The target is a DUF3237 domain-containing protein from Rhodobacterales.

Target sequence: MTAPVYRPIGTFHVLIAPPVMVGPMHGRMRACVPITGGTLTGPDLDGTILPGGYDWAWLSEDGRAEVEARYVLDLGGGAFATIVNRGTCAPVAGDPDTFAGHSVPVFETGDPAHDWLNHGTFVCSFVSRMADGHVNLELFKAE

Starting minibinder sequence: MKEKLKKVEENILKFLPYLKNMSFELLKFVFRFLFSAYLGPIKDIEIEKDEDSIEFRISFPDFEIELEVKYDGDEVIYELYLKEFDE

Backbone model:
């Protein structure tokens, strides 16, 4: 058995709007960040991000956030995919407005040309700045 | 500026009563997360908590926001100030 190799297959540029602060509960803050659009580009996957999704975030006392972004991708040609992307992030040392982390996206699509999204194992690395109004993610597939 | 600040103000009004129960770390995170989304990158956040009050000083490159929150029994009183810098 050998460790999987992660191959880069695309880059997300997720557009976001300012958060809806739902409020503190049990020592954490629930924030819901609207997803307003964006793009997915790369060697193996291209598309746009439909508005109407959200990142369901918990902001924790230790400065880390738990994230769960749910949204729809328009892959072109009448093909669509859903994505649920769960992960964690923390502020970058020396730049507390920038958060960096990793996530594990799960895709679903009924499009036969993209069926590999239903069966693959994926990870993202991401960087987010609320001040910039977007999240940048690199998407990797395990091989 | 004033329109964005009004939106931030509207966003925080609903949870002002809960701020005194939050740790310094969570307060800094929440306020950085919220204020930076509307007003841009934050240079520094200072928080002073007393038994009956909390004061925030949120520094941006070109301006500063001061938020003072006072708790008097069941009442929550706040003031929000904008201080713009020359240069």
């Amino acid at each position: 058995m050998t460790a999987p190799v992660y191959r880069p297959i695309g880059t997300f540029h997720v557009l976001i709007a300012p958060p809806v602060m739902v409020g503190p509960m049990h020592g954490r803050m629930r924030a819901c960040v609207p997803i307003t659009g964006g793009t997915l580009t790369g060697p193996d996957l291209d598309g746009t991000i439909l508005p109407g999704g959200y990142d369901w975030a918990w902001l924790s006392e230790d400065g880390r956030a738990e994230v769960e972004a749910r949204y729809v991708l328009d892959l072109g040609g009448g093909a669509f995919a859903t994505i649920v992307n769960r992960g964690t992030c923390a502020p970058v040392a020396g730049d507390p407005d920038t958060f960096a982390g990793h996530s594990v996206p799960v895709f679903e699509t009924g499009d036969p040309a993209h069926d590999w999204l239903n069966h693959g194992t994926f990870v993202c690395s991401f960087v987010s700045r609320m001040a910039d109004g977007h999240v940048n993610l690199e998407l990797f597939k395990a091989e | 500026m004033k329109e964005k600040l009004k939106k931030v103000e509207e966003n925080i009004l609903k949870f002002l009563p809960y701020l005194k129960n939050m740790s310094f770390e969570l307060l800094k995170f929440v306020f950085r997360f919220l204020f930076s989304a509307y007003l841009g990158p934050i240079k520094d956040i200072e928080i002073e908590k007393d038994e009956d009050s909390i004061e925030f000083r949120i520094s941006f490159p070109d301006f500063e926001i001061e938020l003072e929150v006072k708790y008097d029994g069941d009442e929550v009183i706040y003031e929000l100030y904008l201080k713009e810098f020359d240069e």

All structures here are computed models, and every effect on binding is predicted rather than measured.

The first step makes F33L/I42M in the binder. F33, in helix 2, lies against target P19, M21, A31, V33, L59 and M130, and loop residue I42 forms a backbone hydrogen bond to target D97. Predicted affinity is essentially unchanged, so the starting design remains the running best. L33 reaches only target L59 and F99, and M42 loses the hydrogen bond. The contacts do not explain why these losses are tolerated.

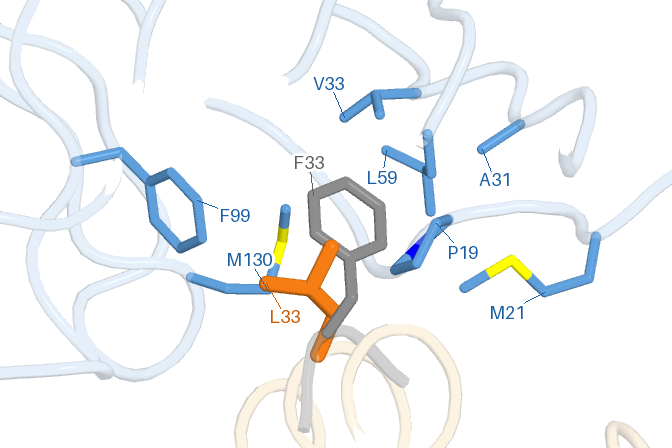
F33L, with the old side chain gray, the new one orange, and target residues including M21, L59 and F99 blue. Throughout, dashed lines are the polar contacts of just the one model drawn; the text counts only contacts that most of the models share.

The next step is F29Q/G40P. F29, in helix 2, contacts target L59, G63, R64, A65 and F99, while loop residue G40 grazes target A131. The pair is predicted to impair binding severely. Q29 retains only target G63, and P40 has no stable partner. A polar amide probably replaces the ring poorly on this largely nonpolar patch, although proline may also distort the loop.

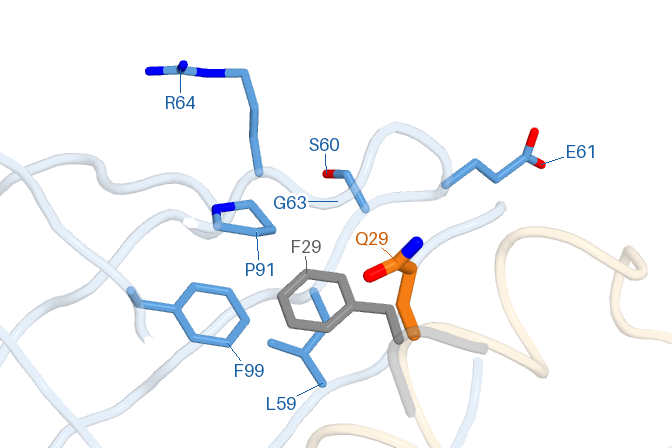
F29Q beside target residues including L59, G63, R64 and F99.

M22L/I42L changes two loop residues: M22, which touches target P24, and I42, with its backbone bond to target D97. The variant is predicted to bind about as tightly as the running best and is not kept. L22 preserves the P24 contact, suggesting that another aliphatic chain can serve here, while L42 only brushes D97.

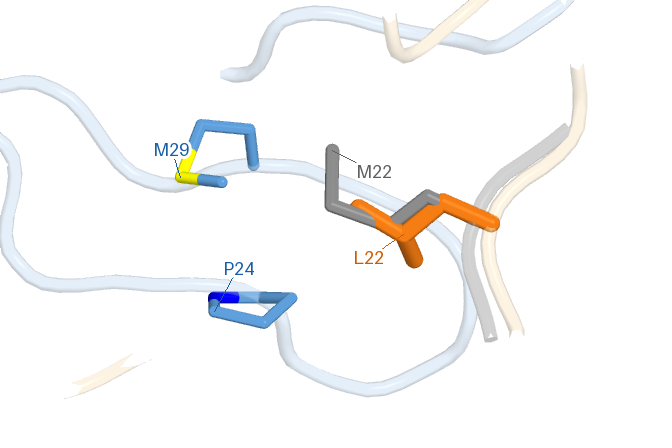
M22L with target P24 and M29.

In Y18H/F33S/A37E, the original Y18 of helix 1 touches target P24, F33 covers the nonpolar patch around target M21, and A37 of helix 2 meets target P18 and M130. Predicted affinity stays level, and the running best stands. H18 keeps its partner, S33 nearly loses contact, and E37 adds target P19 and a hydrogen bond to the target A131 backbone. Binder N11 also bonds to the target M21 backbone. These gains may offset the missing ring.

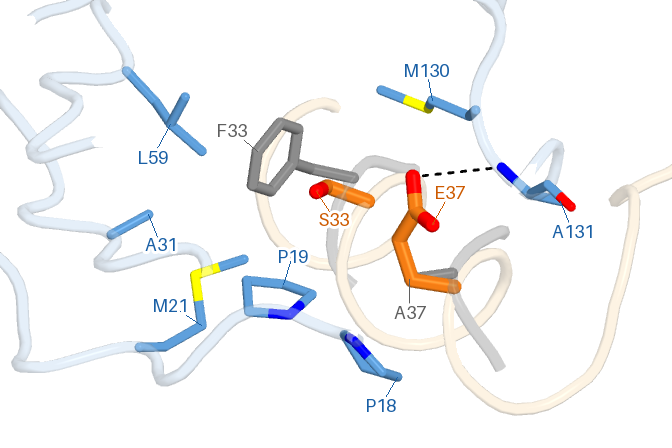
F33S/A37E among target residues including P18, P19, M130 and A131.

Y18V/L26N/F33L alters Y18 beside target P24, F33 on its nonpolar patch, and L26, which rests on target R28, S60 and E61 from helix 2. This design is predicted to bind more weakly. V18 still meets P24, L33 contacts target L59, F99 and M130, and N26 keeps only E61. Since F33L is tolerated in the first step, reduced packing at position 26 or 18 is the likelier cause.

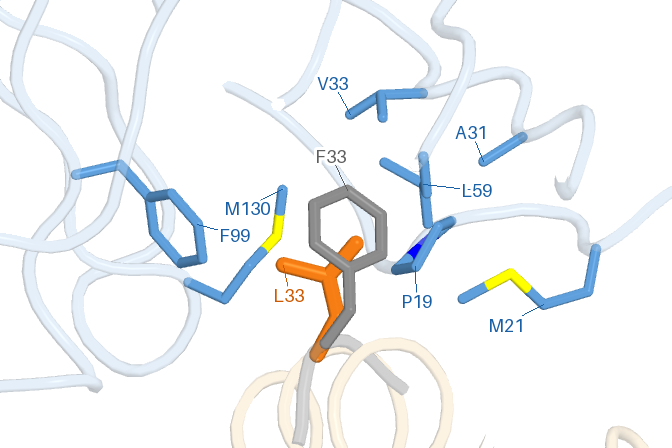
F33L near target residues including L59, F99 and M130.

S23N/I42R replaces loop residues S23, at the edge of target E61, and I42, backbone-bonded to target D97. Predicted affinity is lower. N23 makes fuller contact with E61, but R42 loses the backbone bond, and binder R32 loses its salt bridge to D97 and its contact with target P96. Other variants shed that backbone bond harmlessly, so the disturbance of R32 may matter more.

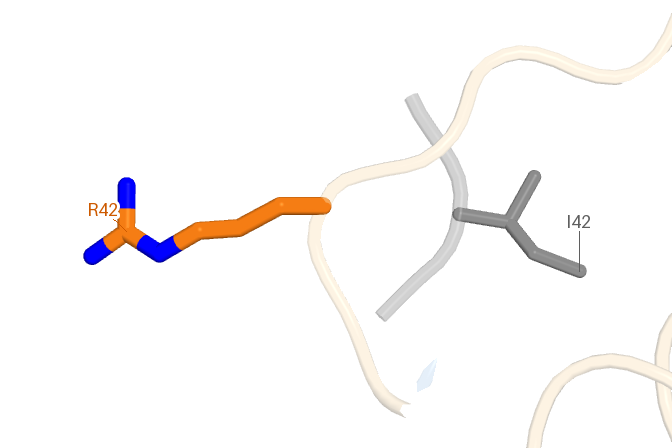
I42R, with the old binder superimposed on the new pose.

F33V/L34I/P41K changes F33 and its helix neighbor L34, which both touch target M21, and loop residue P41, which meets target A131. No appreciable change in binding is predicted, and the substitutions are dropped. V33 holds target M21 and L59, I34 holds M21, and K41 makes only glancing contacts. Position 33 again appears to tolerate a smaller side chain.

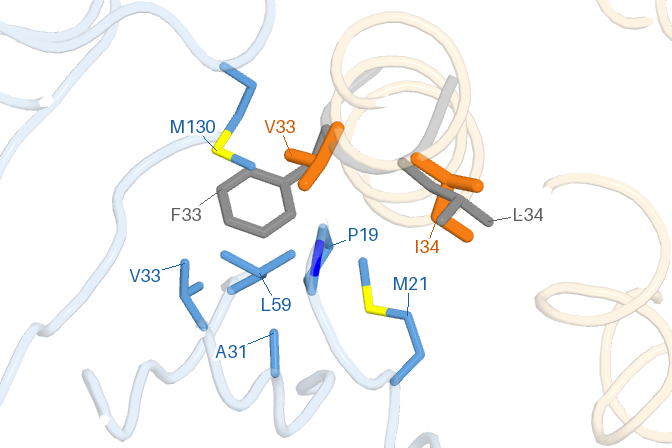
F33V/L34I with target residues including M21 and L59.

L34Y/F56L pairs a substitution at L34, against target M21, with one at F56, a strand 2 residue without stable target contact. It is predicted to improve binding, and both substitutions enter the running best. Y34 still contacts M21, and L56 stays off the interface. In helix 1, binder N11 and I12 now touch M21 too, with N11 hydrogen-bonding to its backbone. Either substitution may help seat this helix against the target.

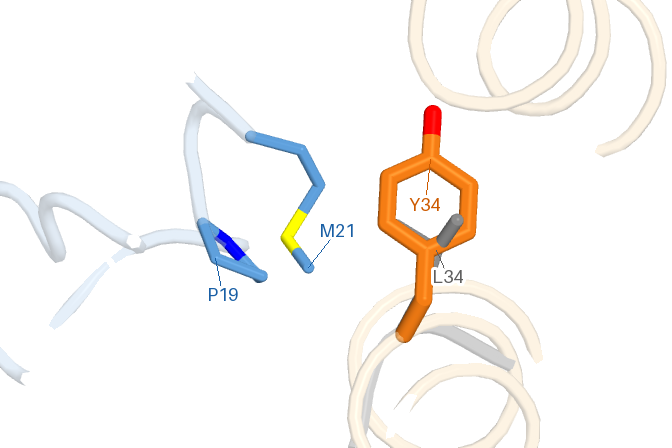
L34Y beside target P19 and M21.

On this background comes N11E/R32E/G40A. N11 bonds to the target M21 backbone, R32 of helix 2 touches target P96 and forms a salt bridge with target D97, and G40 skims target A131. Predicted affinity is much lower. None of the new residues holds a stable target contact. Glutamate cannot donate a side-chain hydrogen bond as asparagine can, and at position 32 it may be repelled by D97, so both losses plausibly contribute.

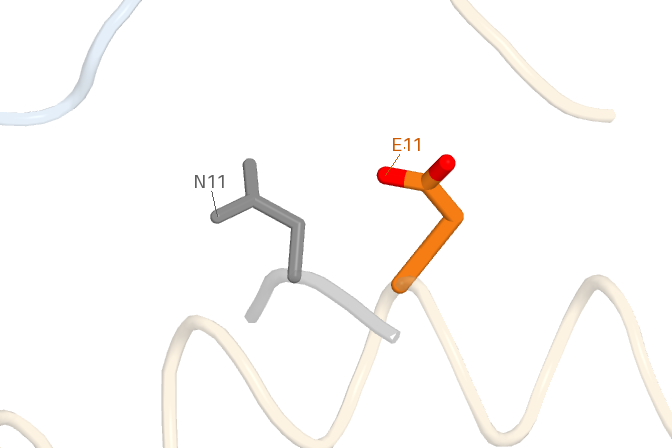
N11E, with the old binder overlaid on the new pose.

F15N/L26N/A37H replaces three nonpolar residues. F15 of helix 1 lies along target M21 to P24, L26 meets target R28 and L59 to E61, and A37 meets target P18, P19 and M130. The variant is predicted to bind far more weakly. The pose shifts, leaving N15 with M21, H37 with P18 and N26 with marginal contacts, and binder N11 disengages. Loss of nonpolar packing on both helices is a likely reason.

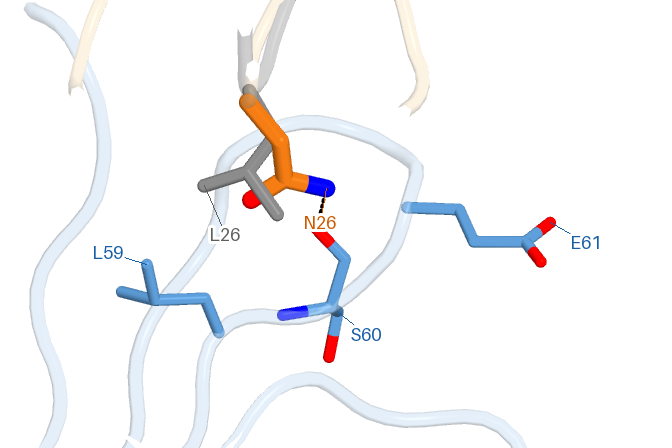
L26N near target L59, S60 and E61, with the old binder overlaid on the new pose.

F35L/E55S changes residues in helix 2 and strand 2, neither in sustained contact with the target. The step is predicted to impair binding strongly. The new residues also stay off the interface, yet binder N11 and I12 lose target M21. An indirect effect through the binder's fold is possible, but the contacts do not establish one.

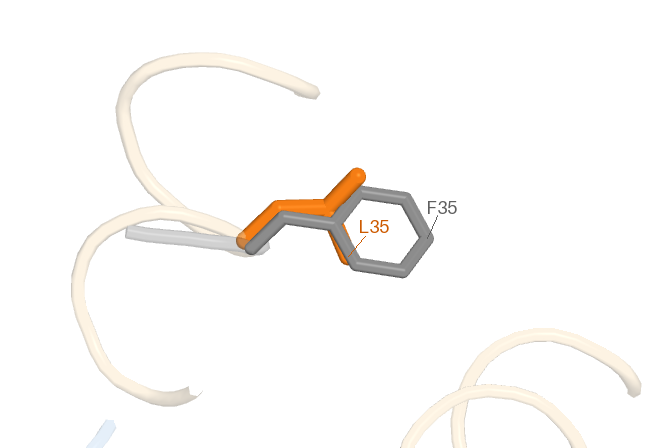
The binder's F35L substitution.

Next is F15L/L26F/I42V. F15 runs along target M21 to P24, L26 sits by target R28 and L59 to E61, and I42 now only grazes target D97. Predicted affinity is higher, and all three substitutions are carried forward. F26 adds target M29 to the old contacts, and V42 restores the backbone bond to D97. L15 gives up P24, which binder L19 picks up. The larger ring at 26 may fill its site better, although no substitution is tested alone.

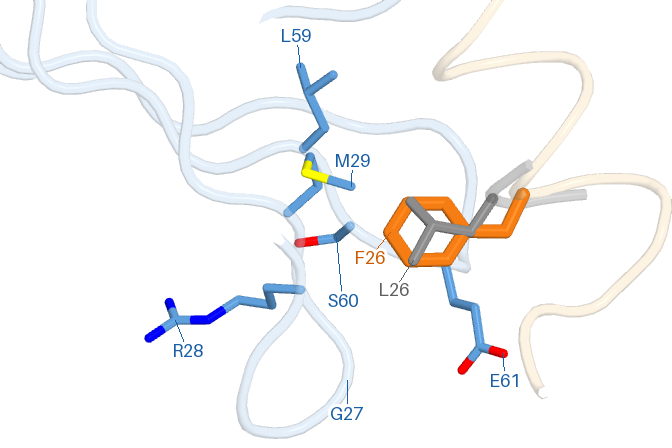
L26F among target G27, R28, M29, L59, S60 and E61.

I12V/P61K alters a helix 1 residue and a loop residue, both without stable target contact in the running best. The design is predicted to bind more weakly. Neither new side chain engages the target, but binder N11 loses target M21 and binder L15 loses target G23 while gaining target M29. A smaller residue at 12 may reposition helix 1, or removing the proline may loosen the fold.

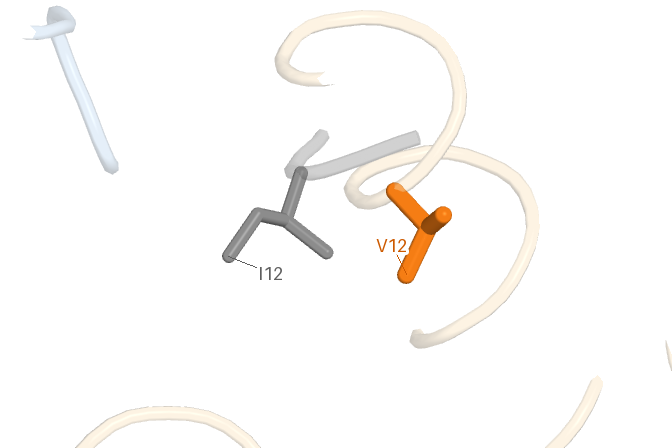
The binder's I12V substitution.

In Y18Q/S36V/A37K, Y18 starts against target P24, S36 of helix 2 lightly touches target D97, M130 and A131, and A37 contacts target P18 and M130. Predicted affinity is sharply lower. Q18 hydrogen-bonds to the target backbone at M21 and G23, K37 does so at D132, and V36 rests on D97 and M130. Binder N11, however, loses M21. The new bonds apparently fail to repay the disruption of helix 1 contacts or the cost of desolvating polar groups.

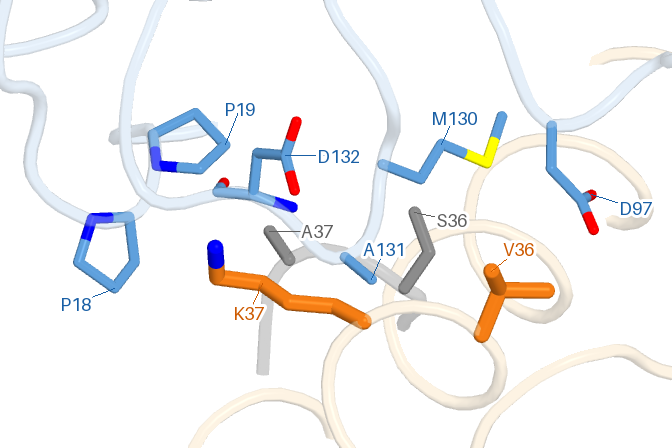
S36V/A37K with target residues including P18, D97, M130 and D132.

K2Q/N11T falls within helix 1, where K2 has no stable target partner and N11 touches target M21 and bonds to its backbone. The pair is predicted to impair binding greatly. T11 touches M21 without the hydrogen bond, binder L15 loses target M21 and G23, and binder L19 loses target P24. Threonine's hydroxyl may lack the reach of the asparagine amide.

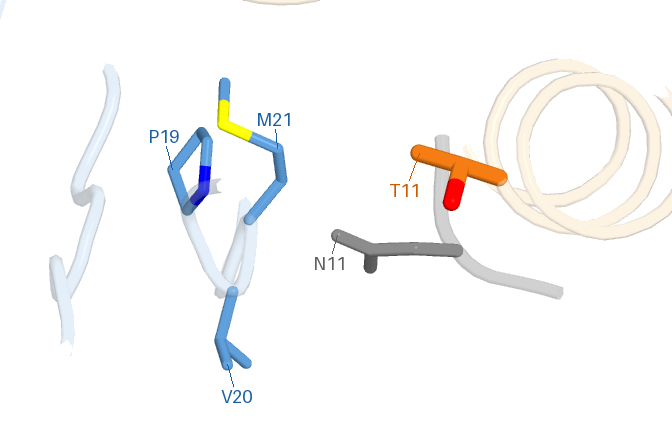
N11T beside target P19, V20 and M21.

N11T/P41V combines the same substitution beside target M21 with one at P41, which contacts target A131. This variant is predicted to bind much more weakly. V41 makes only faint contacts, and the hydrogen bond and helix 1 packing are lost just as in the previous step. The shared pattern points to N11T, although it is never tested alone.

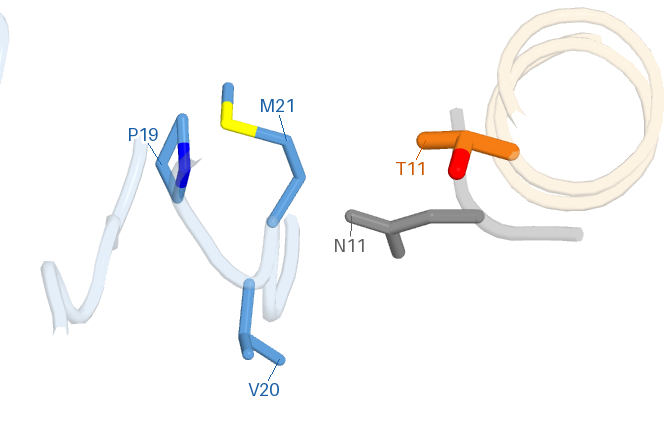
N11T with target P19, V20 and M21.

L15E/M22A/F26P replaces L15 on target M21 to G23, M22 on target P24 and M29, and F26 on target R28, M29 and L59 to E61. Predicted affinity is far lower. The binder cannot be placed reliably, so new contacts are unknown. Stripping away this much nonpolar surface probably undermines the interface, and proline may also alter the start of helix 2.

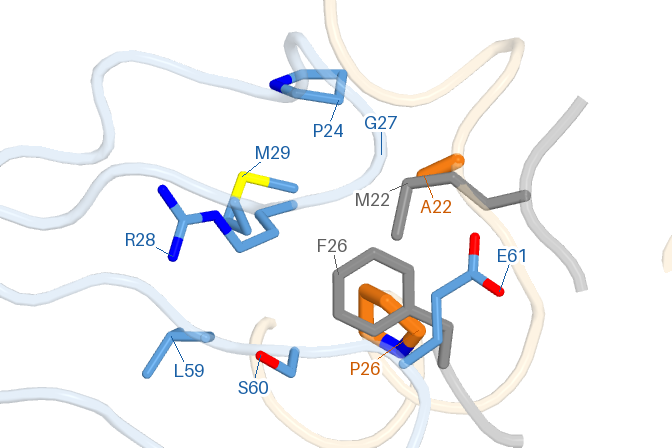
M22A/F26P with target residues including P24, R28, M29 and L59.

S23A/F26Y/V42Y changes S23 at the fringe of target E61, F26 against target R28, M29 and L59 to E61, and V42, backbone-bonded to target D97. The combination is predicted to impair binding. A23 remains peripheral, and Y42 touches and hydrogen-bonds to D97. Y26 bonds to the target M29 and L59 backbones but gives up packing with R28 and M29, while binder F29 loses target R64 and P91. Accommodating either tyrosine may cost more in packing than the hydrogen bonds return.

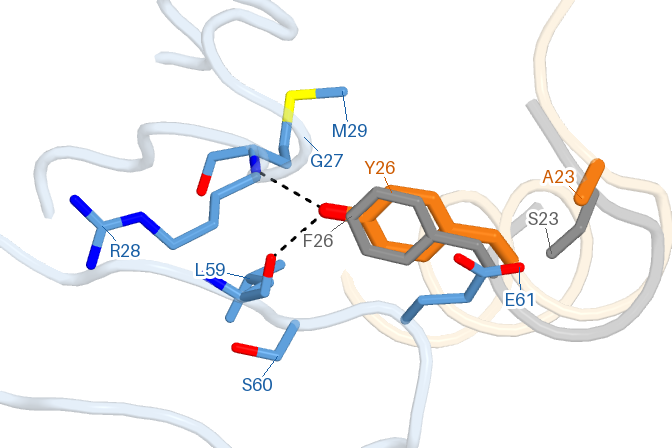
S23A/F26Y with target residues including R28, M29, L59 and E61.

The best design overall carries F15L/L26F/L34Y/I42V/F56L. It is predicted to bind much more tightly than the starting design, and its interface is modeled with confidence.

Final sequence: MKEKLKKVEENILKLLPYLKNMSFEFLKFVFRFYFSAYLGPVKDIEIEKDEDSIELRISFPDFEIELEVKYDGDEVIYELYLKEFDE

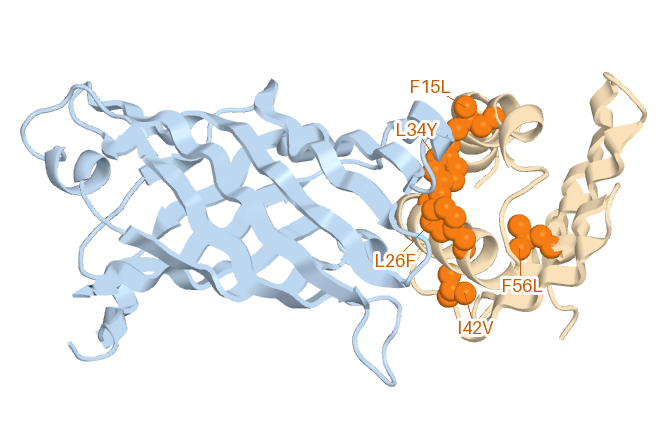
The final complex, with the target pale blue, the binder pale orange and side chains that differ from the start as orange spheres.

The predictions favor a largely nonpolar face on two helices, with a few well-placed polar contacts. On helix 1, they favor asparagine at 11, bonded to the target M21 backbone, followed by L15, Y18, L19 and loop residue M22 covering target M21 to P24. On helix 2, they favor phenylalanine at 26 between target M29 and L59, phenylalanine at 29 against target L59 and F99, and arginine at 32 paired with target D97. Binder Y34 on target M21, A37 and Y38 on target P18, and V42 by target D97 complete the face, although the retained substitutions are supported only as groups. Position 33 accepts smaller residues despite its broad contacts, and position 42 accepts several aliphatic ones.

The predictions disfavor combinations that replace N11, reverse the charge at 32, or put polar residues at 15, 26 or 29. They also argue against gaining hydrogen bonds at the expense of existing packing, and against substitutions outside the interface that loosen the hold of helix 1 on target M21.